# Reading an antibody interface with a BppU N-terminal domain-containing protein

The target is a BppU N-terminal domain-containing protein from an Acidobacteriota bacterium, and the sequence may cover just one domain. Its binding site spans several strands and neighbouring loops, mixing hydrophobic patches with acidic side chains.

Target sequence: MPAGIYNFTCDQGATFERVIEITNYDDSIVDLSGKTGRMQVRKDIESASALIELTTENNRMTFDSNAGSITLLISAADTAALQFSGIYDLEVVSSDGTVDRVLQGIFDLDENVTT

Starting antibody Fv: VH: EVQLQESGPSLVKPSQTLSLTCSVTGDLVKNRVWSWIRKFPGNKLEYMGYIYNEDRTYYHPSLKSRISITRDTSKNQHYLQLSSVTTEDTATYYCANFSLKYWGEGTLVTVSA VL: DIVLTQSPATLSVTPGDSVSLSCRASQSVNDHLHWYQQKSHESPRLLIKYASESVSGIPSRFSGSGSGTDFTLSINSVETEDFGMYFCQQSYLMPYTFGGGTKLEIK

Modelled complex:
């Protein structure tokens, strides 16, 4: 399955929560059972470190295997600390170590203006 | 807060290249993703594309052979070029941020002989 | 491209009326549907983001609902400054697309 192009907009200083439904090319639900996930947001492909990382292990990513959906979550404190828009990919890792890149795109950061 | 302002010629002849500048204040062009949108007579809006950086741009498929979006981070500006224009390219052109929350004032460009 | 169809094309109302504007997508856009107001000689103004999320500085009489393919913008008790064009816009897939607009005018 080639990676789908999907873009996010994150409001700086607000909780970021998005639910993504992942489907195969034939529109069937992607099997997420027993798998883990990783999403890294970087300023450039060559950047040494991510601006932020979301994983099934750091409470920023949750799989719903029955729905074939992924919930992304970044706390308001963490979004307040972000300063740059970035690029990302999202990988799903099987128990045998197979890595599938299921999404890629822009992670856009809108600066928050207190009102 | 982010402010955007379009500038460039208001009249372009057919077959020429339309060139517009978006000047940004209140944020750095290098830190965000920037969009161009146009509005045709009759209130039809078309998303033209975006620039993230020199290696990552997006162009509407119908414009891909004629459009270029570039930036100059030292001037805090980004640019639209649309080549081989016809009268069908007459529109009000807007620059905006990626989420389309902040818009420039728009500039009417008329393509006429 | 995802086609957004807005209805009605024109809505004539008296100040104080409550109205609903419809936007239908040719395929699911989840909640990635946004509403804009554009008055004559002005730039579009974001009213509602992600189908139903409020935008700072926008009067509370504007609200949005829907998901998937069917979306509604509601204006409770229209005021004279609300007349103008209203557009929906989807950000689910590139290219971003806009609806054809609904003109809200005084009866």
């Amino acid at each position: 399955m080639p990676a789908g192009i999907y873009n996010f907009t994150c409001d700086q200083g607000a909780t970021f929560e998005r639910v993504i439904e992942i489907t195969n090319y034939d529109d069937s639900i992607v099997d997420l059972s027993g798998k883990t996930g990783r999403m890294q947001v970087r300023k450039d492909i060559e950047s040494a470190s991510a601006l932020i990382e979301l994983t099934t292990e750091n409470n920023r990513m949750t799989f719903d295997s029955n729905a074939g959906s992924i919930t992304l979550l970044i706390s308001a404190a963490d979004t307040a600390a972000l300063q740059f828009s970035g690029i990302y990919d999202l990988e799903v890792v099987s128990s045998d170590g197979t890595v599938d890149r299921v999404l890629q795109g822009i992670f856009d950061l809108d600066e928050n203006v207190t009102t | 807060e982010v402010q955007l302002q379009e500038s460039g010629p208001s009249l372009v002849k057919p077959s020429q290249t339309l060139s517009l500048t978006c000047s940004v204040t209140g944020d750095l062009v290098k830190n965000r993703v920037w969009s161009w949108i146009r509005k045709f007579p009759g209130n039809k809006l078309e998303y033209m594309g975006y620039i993230y950086n020199e290696d990552r741009t997006y162009y509407h498929p119908s414009l891909k052979s004629r459009i270029s979006i570039t930036r100059d981070t030292s001037k805090n500006q980004h640019y639209l070029q649309l080549s081989s224009v016809t009268t069908e390219d007459t529109a009000t052109y807007y620059c905006a941020n990626f989420s389309l929350k902040y818009w420039g004032e728009g500039t009417l460009v008329t393509v006429s002989a | 491209d995802i086609v957004l169809t807005q209805s009605p094309a024109t809505l004539s109302v008296t100040p104080g009326d409550s109205v609903s504007l419809s936007c239908r997508a040719s395929q699911s856009v989840n909640d990635h549907l946004h509403w804009y107001q554009q008055k004559s000689h002005e730039s579009p103004r974001l009213l509602i983001k992600y189908a139903s999320e409020s935008v700072s500085g926008i009067p509370s009489r504007f609200s949005g609902s829907g998901s998937g393919t069917d979306f509604t913008l509601s204006i409770n008790s229209v005021e004279t400054e609300d007349f103008g064009m209203y557009f929906c816009q989807q950000s689910y897939l590139m290219p971003y697309t806009f609806g054809g607009g609904t003109k809200l005018e005084i009866k």

All structures and changes in binding described here come from prediction, not measurement. Numbering runs sequentially along each chain rather than following an antibody scheme. Antibody residues are marked heavy or light, and the others belong to the target. Each mutant is built from, and compared with, the working design, meaning the best so far.

## The surface around Ile106

Q: What does mutating heavy Tyr52 to Phe, in CDR-H2, do?

A: The mutant is expected to be a stronger binder and becomes the working design. The ring still lies against Ser85, Gly86, Ile87 and Ile106, but loses its hydrogen bonds to the Lys43 and Ser85 backbone. Those bonds may not repay the cost of stripping water from the hydroxyl.

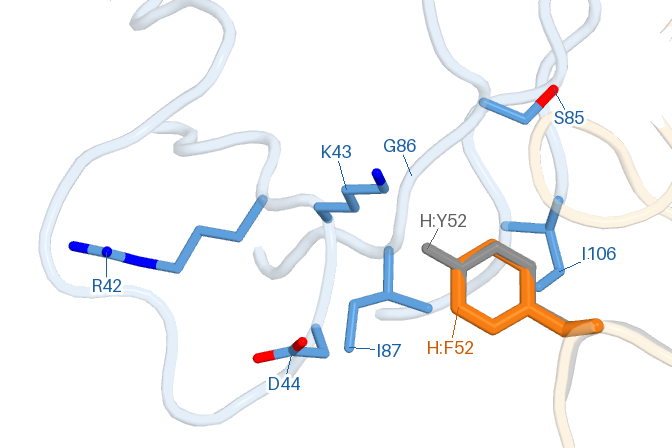
Heavy Tyr52 to Phe near Lys43, Ile87 and Ile106, with the old side chain gray, the new one orange and target residues blue. Dashes in these pictures mark polar contacts in a single prediction; the discussion ignores those that don't recur across predictions.

Q: How does heavy Phe98 to Trp, in CDR-H3, fare?

A: A much weaker binder is expected. The phenyl ring rests on Asn7, Ile106 and Asp108, whereas the mutant cannot be placed reliably. The larger indole may not fit.

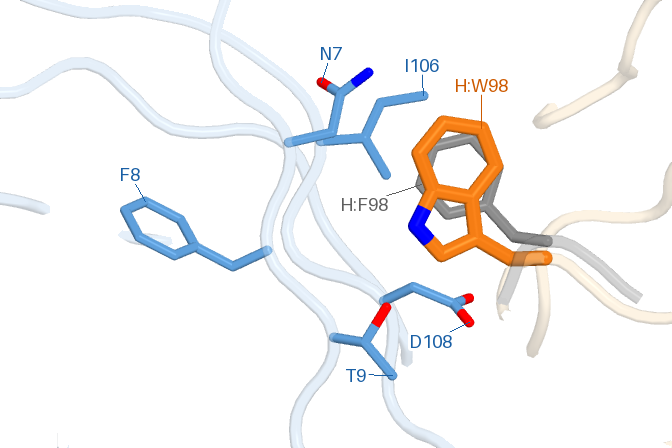
Heavy Phe98 to Trp with Asn7, Ile106 and Asp108.

Q: What about light Tyr96 to Phe, in CDR-L3?

A: Predicted binding is about the same, and the working design stands. Neither ring touches the target consistently, so the hydroxyl seems to contribute little here. Elsewhere, heavy Phe52 loses its packing on Ser85.

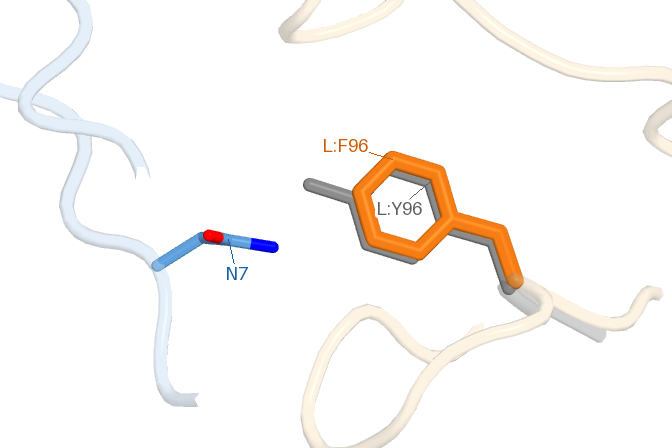
Light Tyr96 to Phe with Asn7.

Q: What follows from heavy Phe52 to Gly with heavy Arg56 to Thr?

A: This mutant is expected to be a much weaker binder. The ring's packing disappears, as does the arginine's contact with Ile87. Heavy Asn53 picks up hydrogen bonds to the Lys43 and Ser85 backbone, but heavy Glu54 approaches the like-charged Asp44. Uncovering the hydrophobic patch is a likely cost, though the mutations cannot be judged separately.

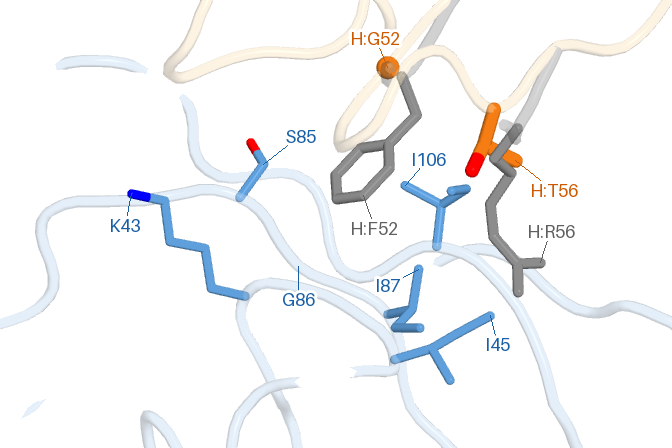
Heavy Phe52 to Gly and heavy Arg56 to Thr with Ser85, Ile87 and Ile106.

## The flanks near Tyr6 and Glu46

Q: How do heavy Phe52 to Tyr, light Asn30 to Ile and light His32 to Phe act together?

A: They are expected to give a much weaker binder. The restored hydroxyl bonds to the Lys43 backbone. In CDR-L1, light Ile30 packs against Ile20 and Glu21, where the asparagine only grazed Glu21. Light Phe32 leans on Arg18, abandoning histidine's hydrogen bond and packing with Tyr6. That loss may add to the cost of undoing the earlier gain at heavy position 52.

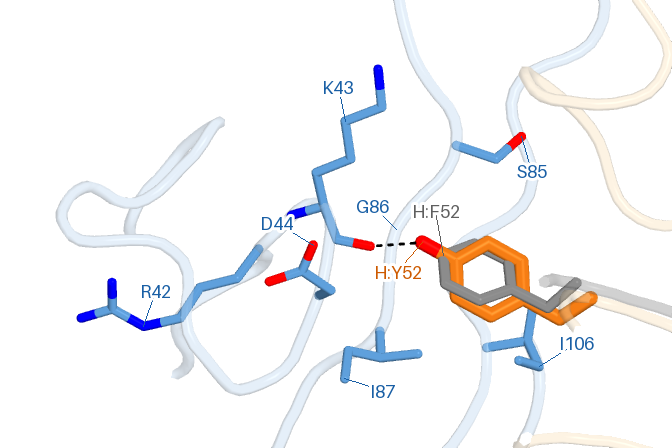
Heavy Phe52 to Tyr with Lys43, Ile87 and Ile106.

Q: What comes of heavy Val29 to Ile, heavy Asp55 to Arg and light Val55 to Thr?

A: The result is expected to be a stronger binder, and all three carry forward. None of the original residues holds a steady contact, and of their replacements only heavy Arg55 does, forming salt bridges with Asp44 and Glu46. Reversing the charge beside this acidic loop is the likeliest explanation, although it is not tested alone.

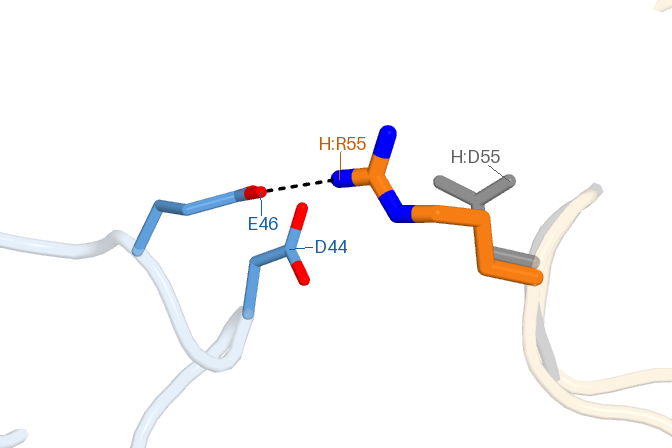
Heavy Asp55 to Arg with Asp44 and Glu46.

Q: What is the effect of heavy Phe98 to Leu, light Asn30 to Gln and light His32 to Asp?

A: A stronger binder is expected, and this becomes the working design. Heavy Leu98 covers the same residues as the ring did. Light Asp32 keeps the hydrogen bond to Tyr6 and packs against it, while light Gln30 newly brushes Met1 and the Val19–Glu21 stretch. Light Tyr92 shifts from Tyr6 to Met1. The gain may reflect a better overall fit and cannot be assigned to one mutation.

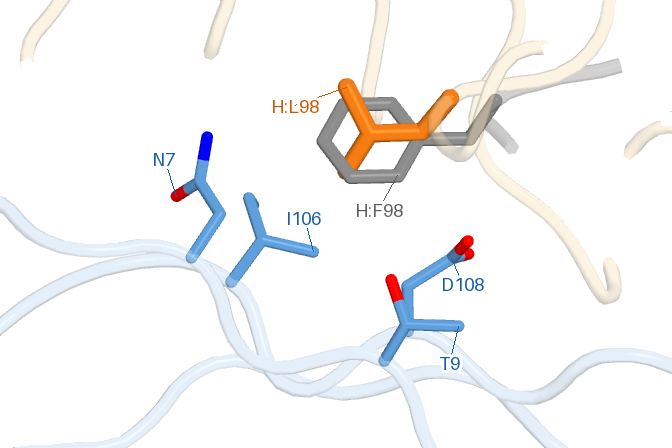
Heavy Phe98 to Leu with Asn7, Ile106 and Asp108.

## Around Asn7, Asp108 and Asp110

Q: How does a mutant with heavy Leu98 to His, heavy Ser99 to Asn and light Tyr92 to Trp compare?

A: It is expected to be a much weaker binder. Heavy His98 hydrogen-bonds to Asp108 but leaves Ile106. Heavy Asn99 preserves serine's contacts with Thr9 and Asp110. Light Trp92 settles on Tyr6, giving up tyrosine's packing on Met1 and Pro2 and its bond to the Met1 backbone. The new polar contacts may be poor compensation for lost hydrophobic ones.

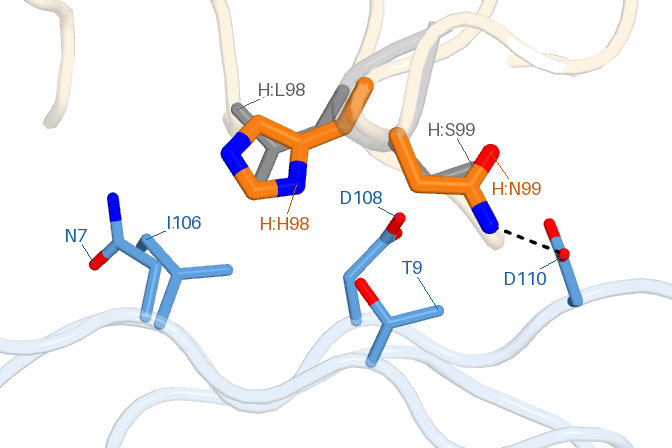
Heavy Leu98 to His and heavy Ser99 to Asn with Ile106, Asp108 and Asp110.

Q: What happens with heavy Tyr50 to Glu, heavy Phe52 to Tyr and heavy Leu98 to Gly?

A: Again the expectation is a much weaker binder. Heavy Glu50 trades packing on Ile106 for a hydrogen bond to Asn7, and heavy Gly98 only grazes Asp108. Heavy Tyr52 regains its backbone bonds, while light Tyr92 loses Met1. Withdrawing side chains from Ile106 plausibly contributes.

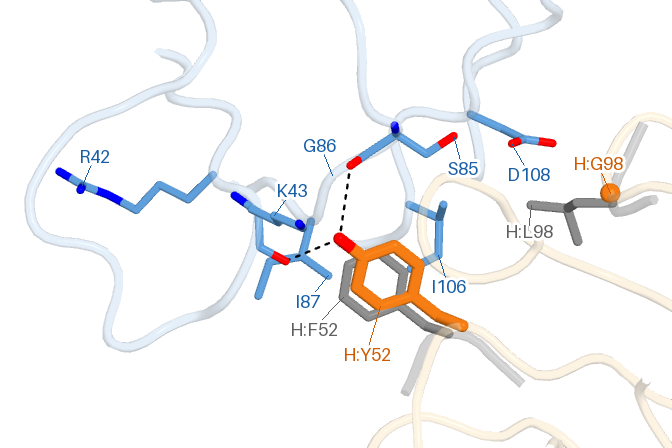
Heavy Phe52 to Tyr and heavy Leu98 to Gly with Ser85, Ile106 and Asp108.

Q: What do light Tyr92 to Leu and light Met94 to Leu do in CDR-L3?

A: The pair is expected to make a stronger binder and joins the working design. Light Leu92 gives up Pro2 and the backbone bond to Met1, but packs on both Met1 and Tyr6. Light Leu94 skims Asn7, as methionine did, and also Ile5. Heavy Tyr50 gains a hydrogen bond to Asn7. Compact hydrophobic side chains may nest better against the target's N-terminal segment.

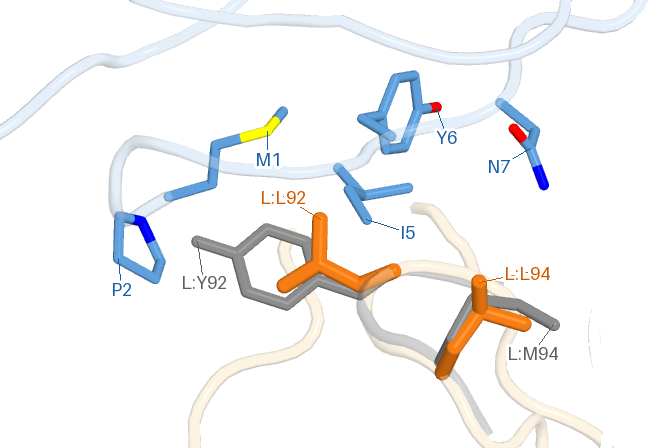
Light Tyr92 to Leu and light Met94 to Leu with Met1, Ile5, Tyr6 and Asn7.

Q: What results from heavy Asn97 to Asp, heavy Leu98 to Ile and heavy Ser99 to Asn?

A: This is expected to be a much weaker binder. Heavy Asp97 loses the hydrogen bond to Asp110 and puts negative charge near Asp108. Heavy Ile98 misses Ile106, and heavy Asn99 bonds to Thr9 and Asp108 instead of Asp110. Although heavy Lys101 gains a salt bridge to Asp110, CDR-H1 releases Gln83–Ser85. Charge repulsion and disturbed packing may both matter.

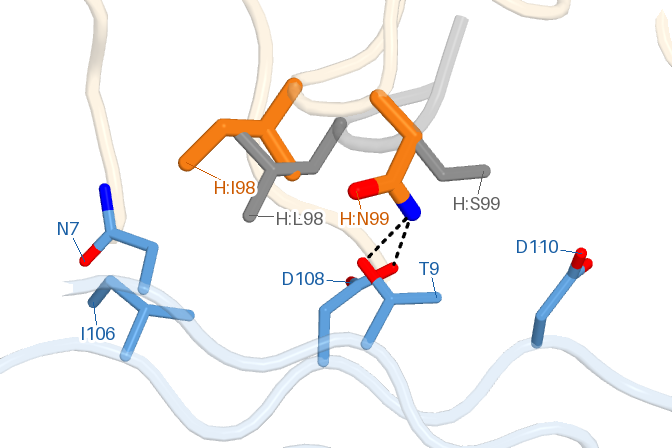
Heavy Leu98 to Ile and heavy Ser99 to Asn with Thr9, Ile106, Asp108 and Asp110.

Q: What does light Tyr96 to Phe do in the present working design?

A: This time a weaker binder is expected. The tyrosine now hydrogen-bonds to Asn7, which phenylalanine can only brush. A hydroxyl that was dispensable earlier appears to matter once it has a partner.

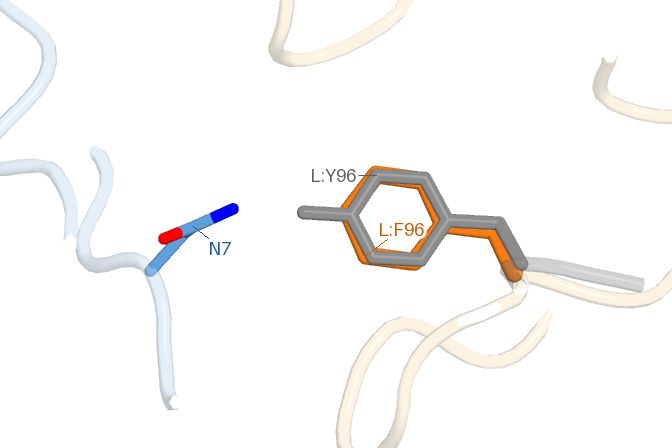
Light Tyr96 to Phe with Asn7.

## The C-terminal side of the site

Q: How does light Ser56 to Val, in CDR-L2, turn out?

A: Expected binding is essentially unchanged, and the mutation is not kept. Serine only skims Val113 and valine makes no steady contact, so the added hydrophobic surface seems to go unused.

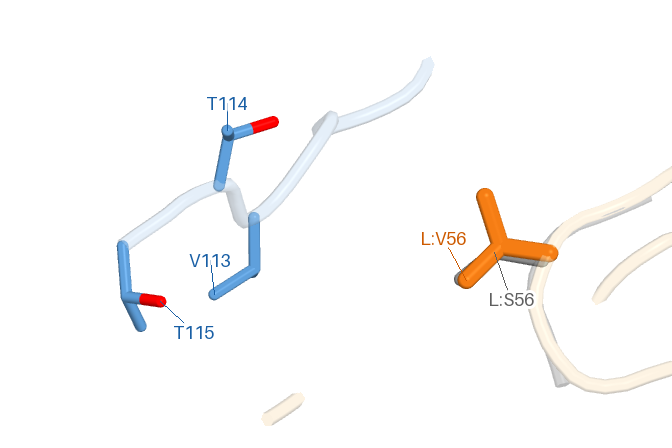
Light Ser56 to Val with Val113, Thr114 and Thr115.

Q: And heavy Leu28 to Ser, in CDR-H1?

A: The mutant is expected to be a comparable binder, and leucine stays. Neither side chain engages the target, which probably explains the tolerance.

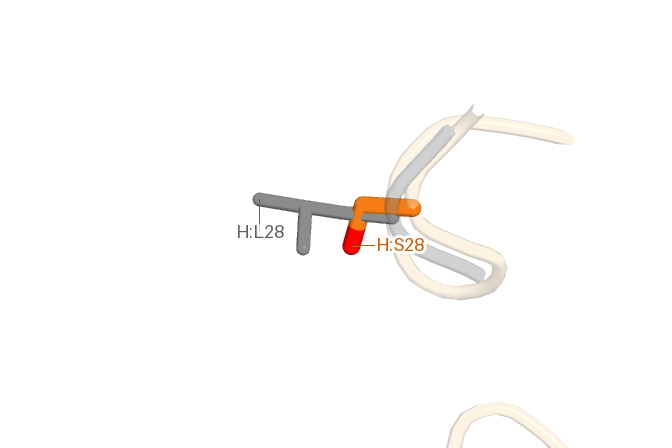
Heavy Leu28 to Ser, with no target residue near enough to draw.

Q: What about heavy Val33 to Asn, heavy Asn97 to Gln and light Tyr96 to Arg?

A: A much weaker binder is expected. Beforehand, heavy Val33 lightly touches Ser85, Ile106 and Asp108, heavy Asn97 bonds to Asp110, and light Tyr96 bonds to Asn7. The mutant has no dependable modelled position, so its contacts cannot reveal the cause.

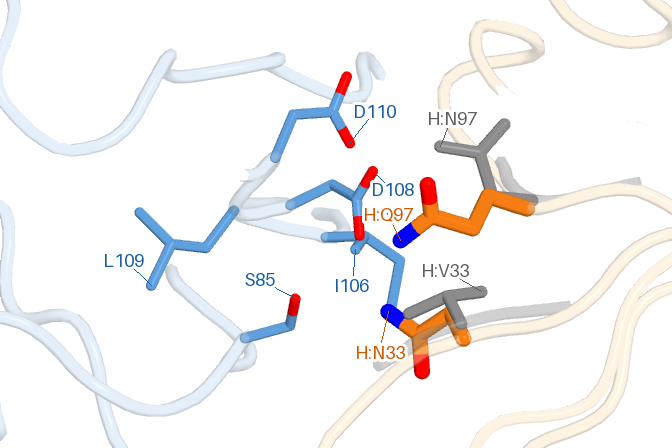
Heavy Val33 to Asn and heavy Asn97 to Gln, overlaid on the working design's pose, with Ile106, Asp108 and Asp110.

Q: What does heavy Lys101 to His, in CDR-H3, do?

A: It is expected to yield a much weaker binder. Lysine only grazes Asp110 and Glu111, whereas histidine packs against Asp110 and hydrogen-bonds to it, so direct contacts do not explain the result. Histidine is mostly neutral, and losing positive charge beside these acids may be the cost.

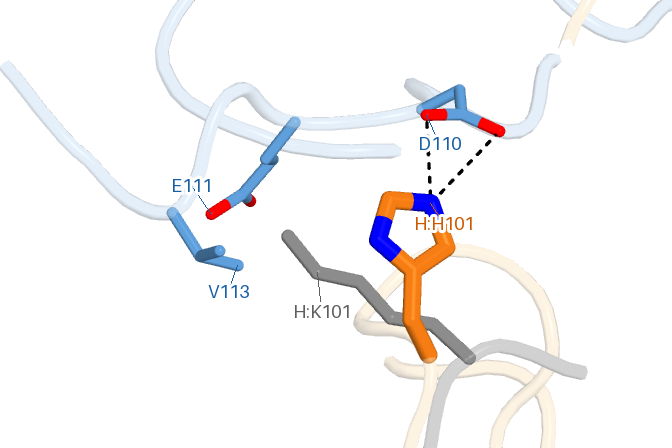
Heavy Lys101 to His with Asp110, Glu111 and Val113, the earlier binder overlaid on the mutant's pose.

## What this target wants

The best design overall is the mutant that introduces light Leu92 and Leu94. It also carries heavy Ile29, Phe52, Arg55 and Leu98, and light Gln30, Asp32 and Thr55. It is expected to be a much stronger binder than the start, and its interface is modelled with confidence.

Final Fv: VH: EVQLQESGPSLVKPSQTLSLTCSVTGDLIKNRVWSWIRKFPGNKLEYMGYIFNERRTYYHPSLKSRISITRDTSKNQHYLQLSSVTTEDTATYYCANLSLKYWGEGTLVTVSA VL: DIVLTQSPATLSVTPGDSVSLSCRASQSVQDDLHWYQQKSHESPRLLIKYASESTSGIPSRFSGSGSGTDFTLSINSVETEDFGMYFCQQSLLLPYTFGGGTKLEIK

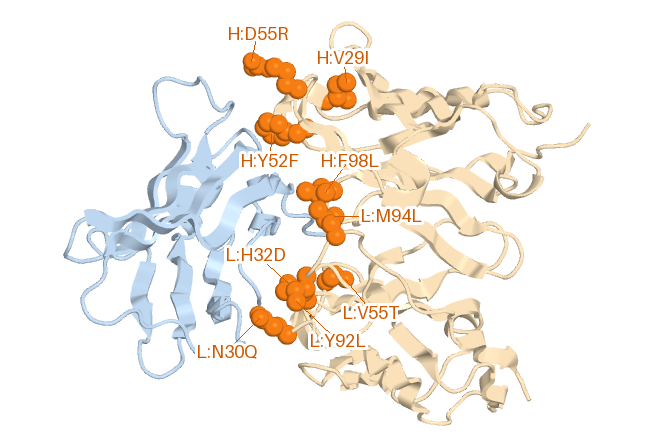
The final complex, with the target pale blue, the binder pale orange and side chains that differ from the start as orange spheres.

The predictions favor hydrophobic cover on Ile87 and Ile106, with Phe at heavy 52, Tyr at heavy 50 and Leu at heavy 98, plus Leu at light 92 against Met1 and Tyr6. Around this they favor matched polar partners: heavy Asn97 and Ser99 for Asp110, light Tyr96 for Asn7, and light Asp32 for Tyr6 and Arg18. Positive charge suits the acidic edges, with heavy Arg55 at Glu46, heavy Lys101 near Asp110 and light Lys49 at Asp11. Heavy Asn31 and Arg32 hold the Gln83–Ser85 loop, though neither is varied.

The predictions disfavor Trp at heavy 98, His at heavy 101, and removing the light Tyr96 hydroxyl once it meets Asn7. Less certainly, since the evidence comes from combined mutations, they argue against uncovering Ile106 or placing an acid near Asp108.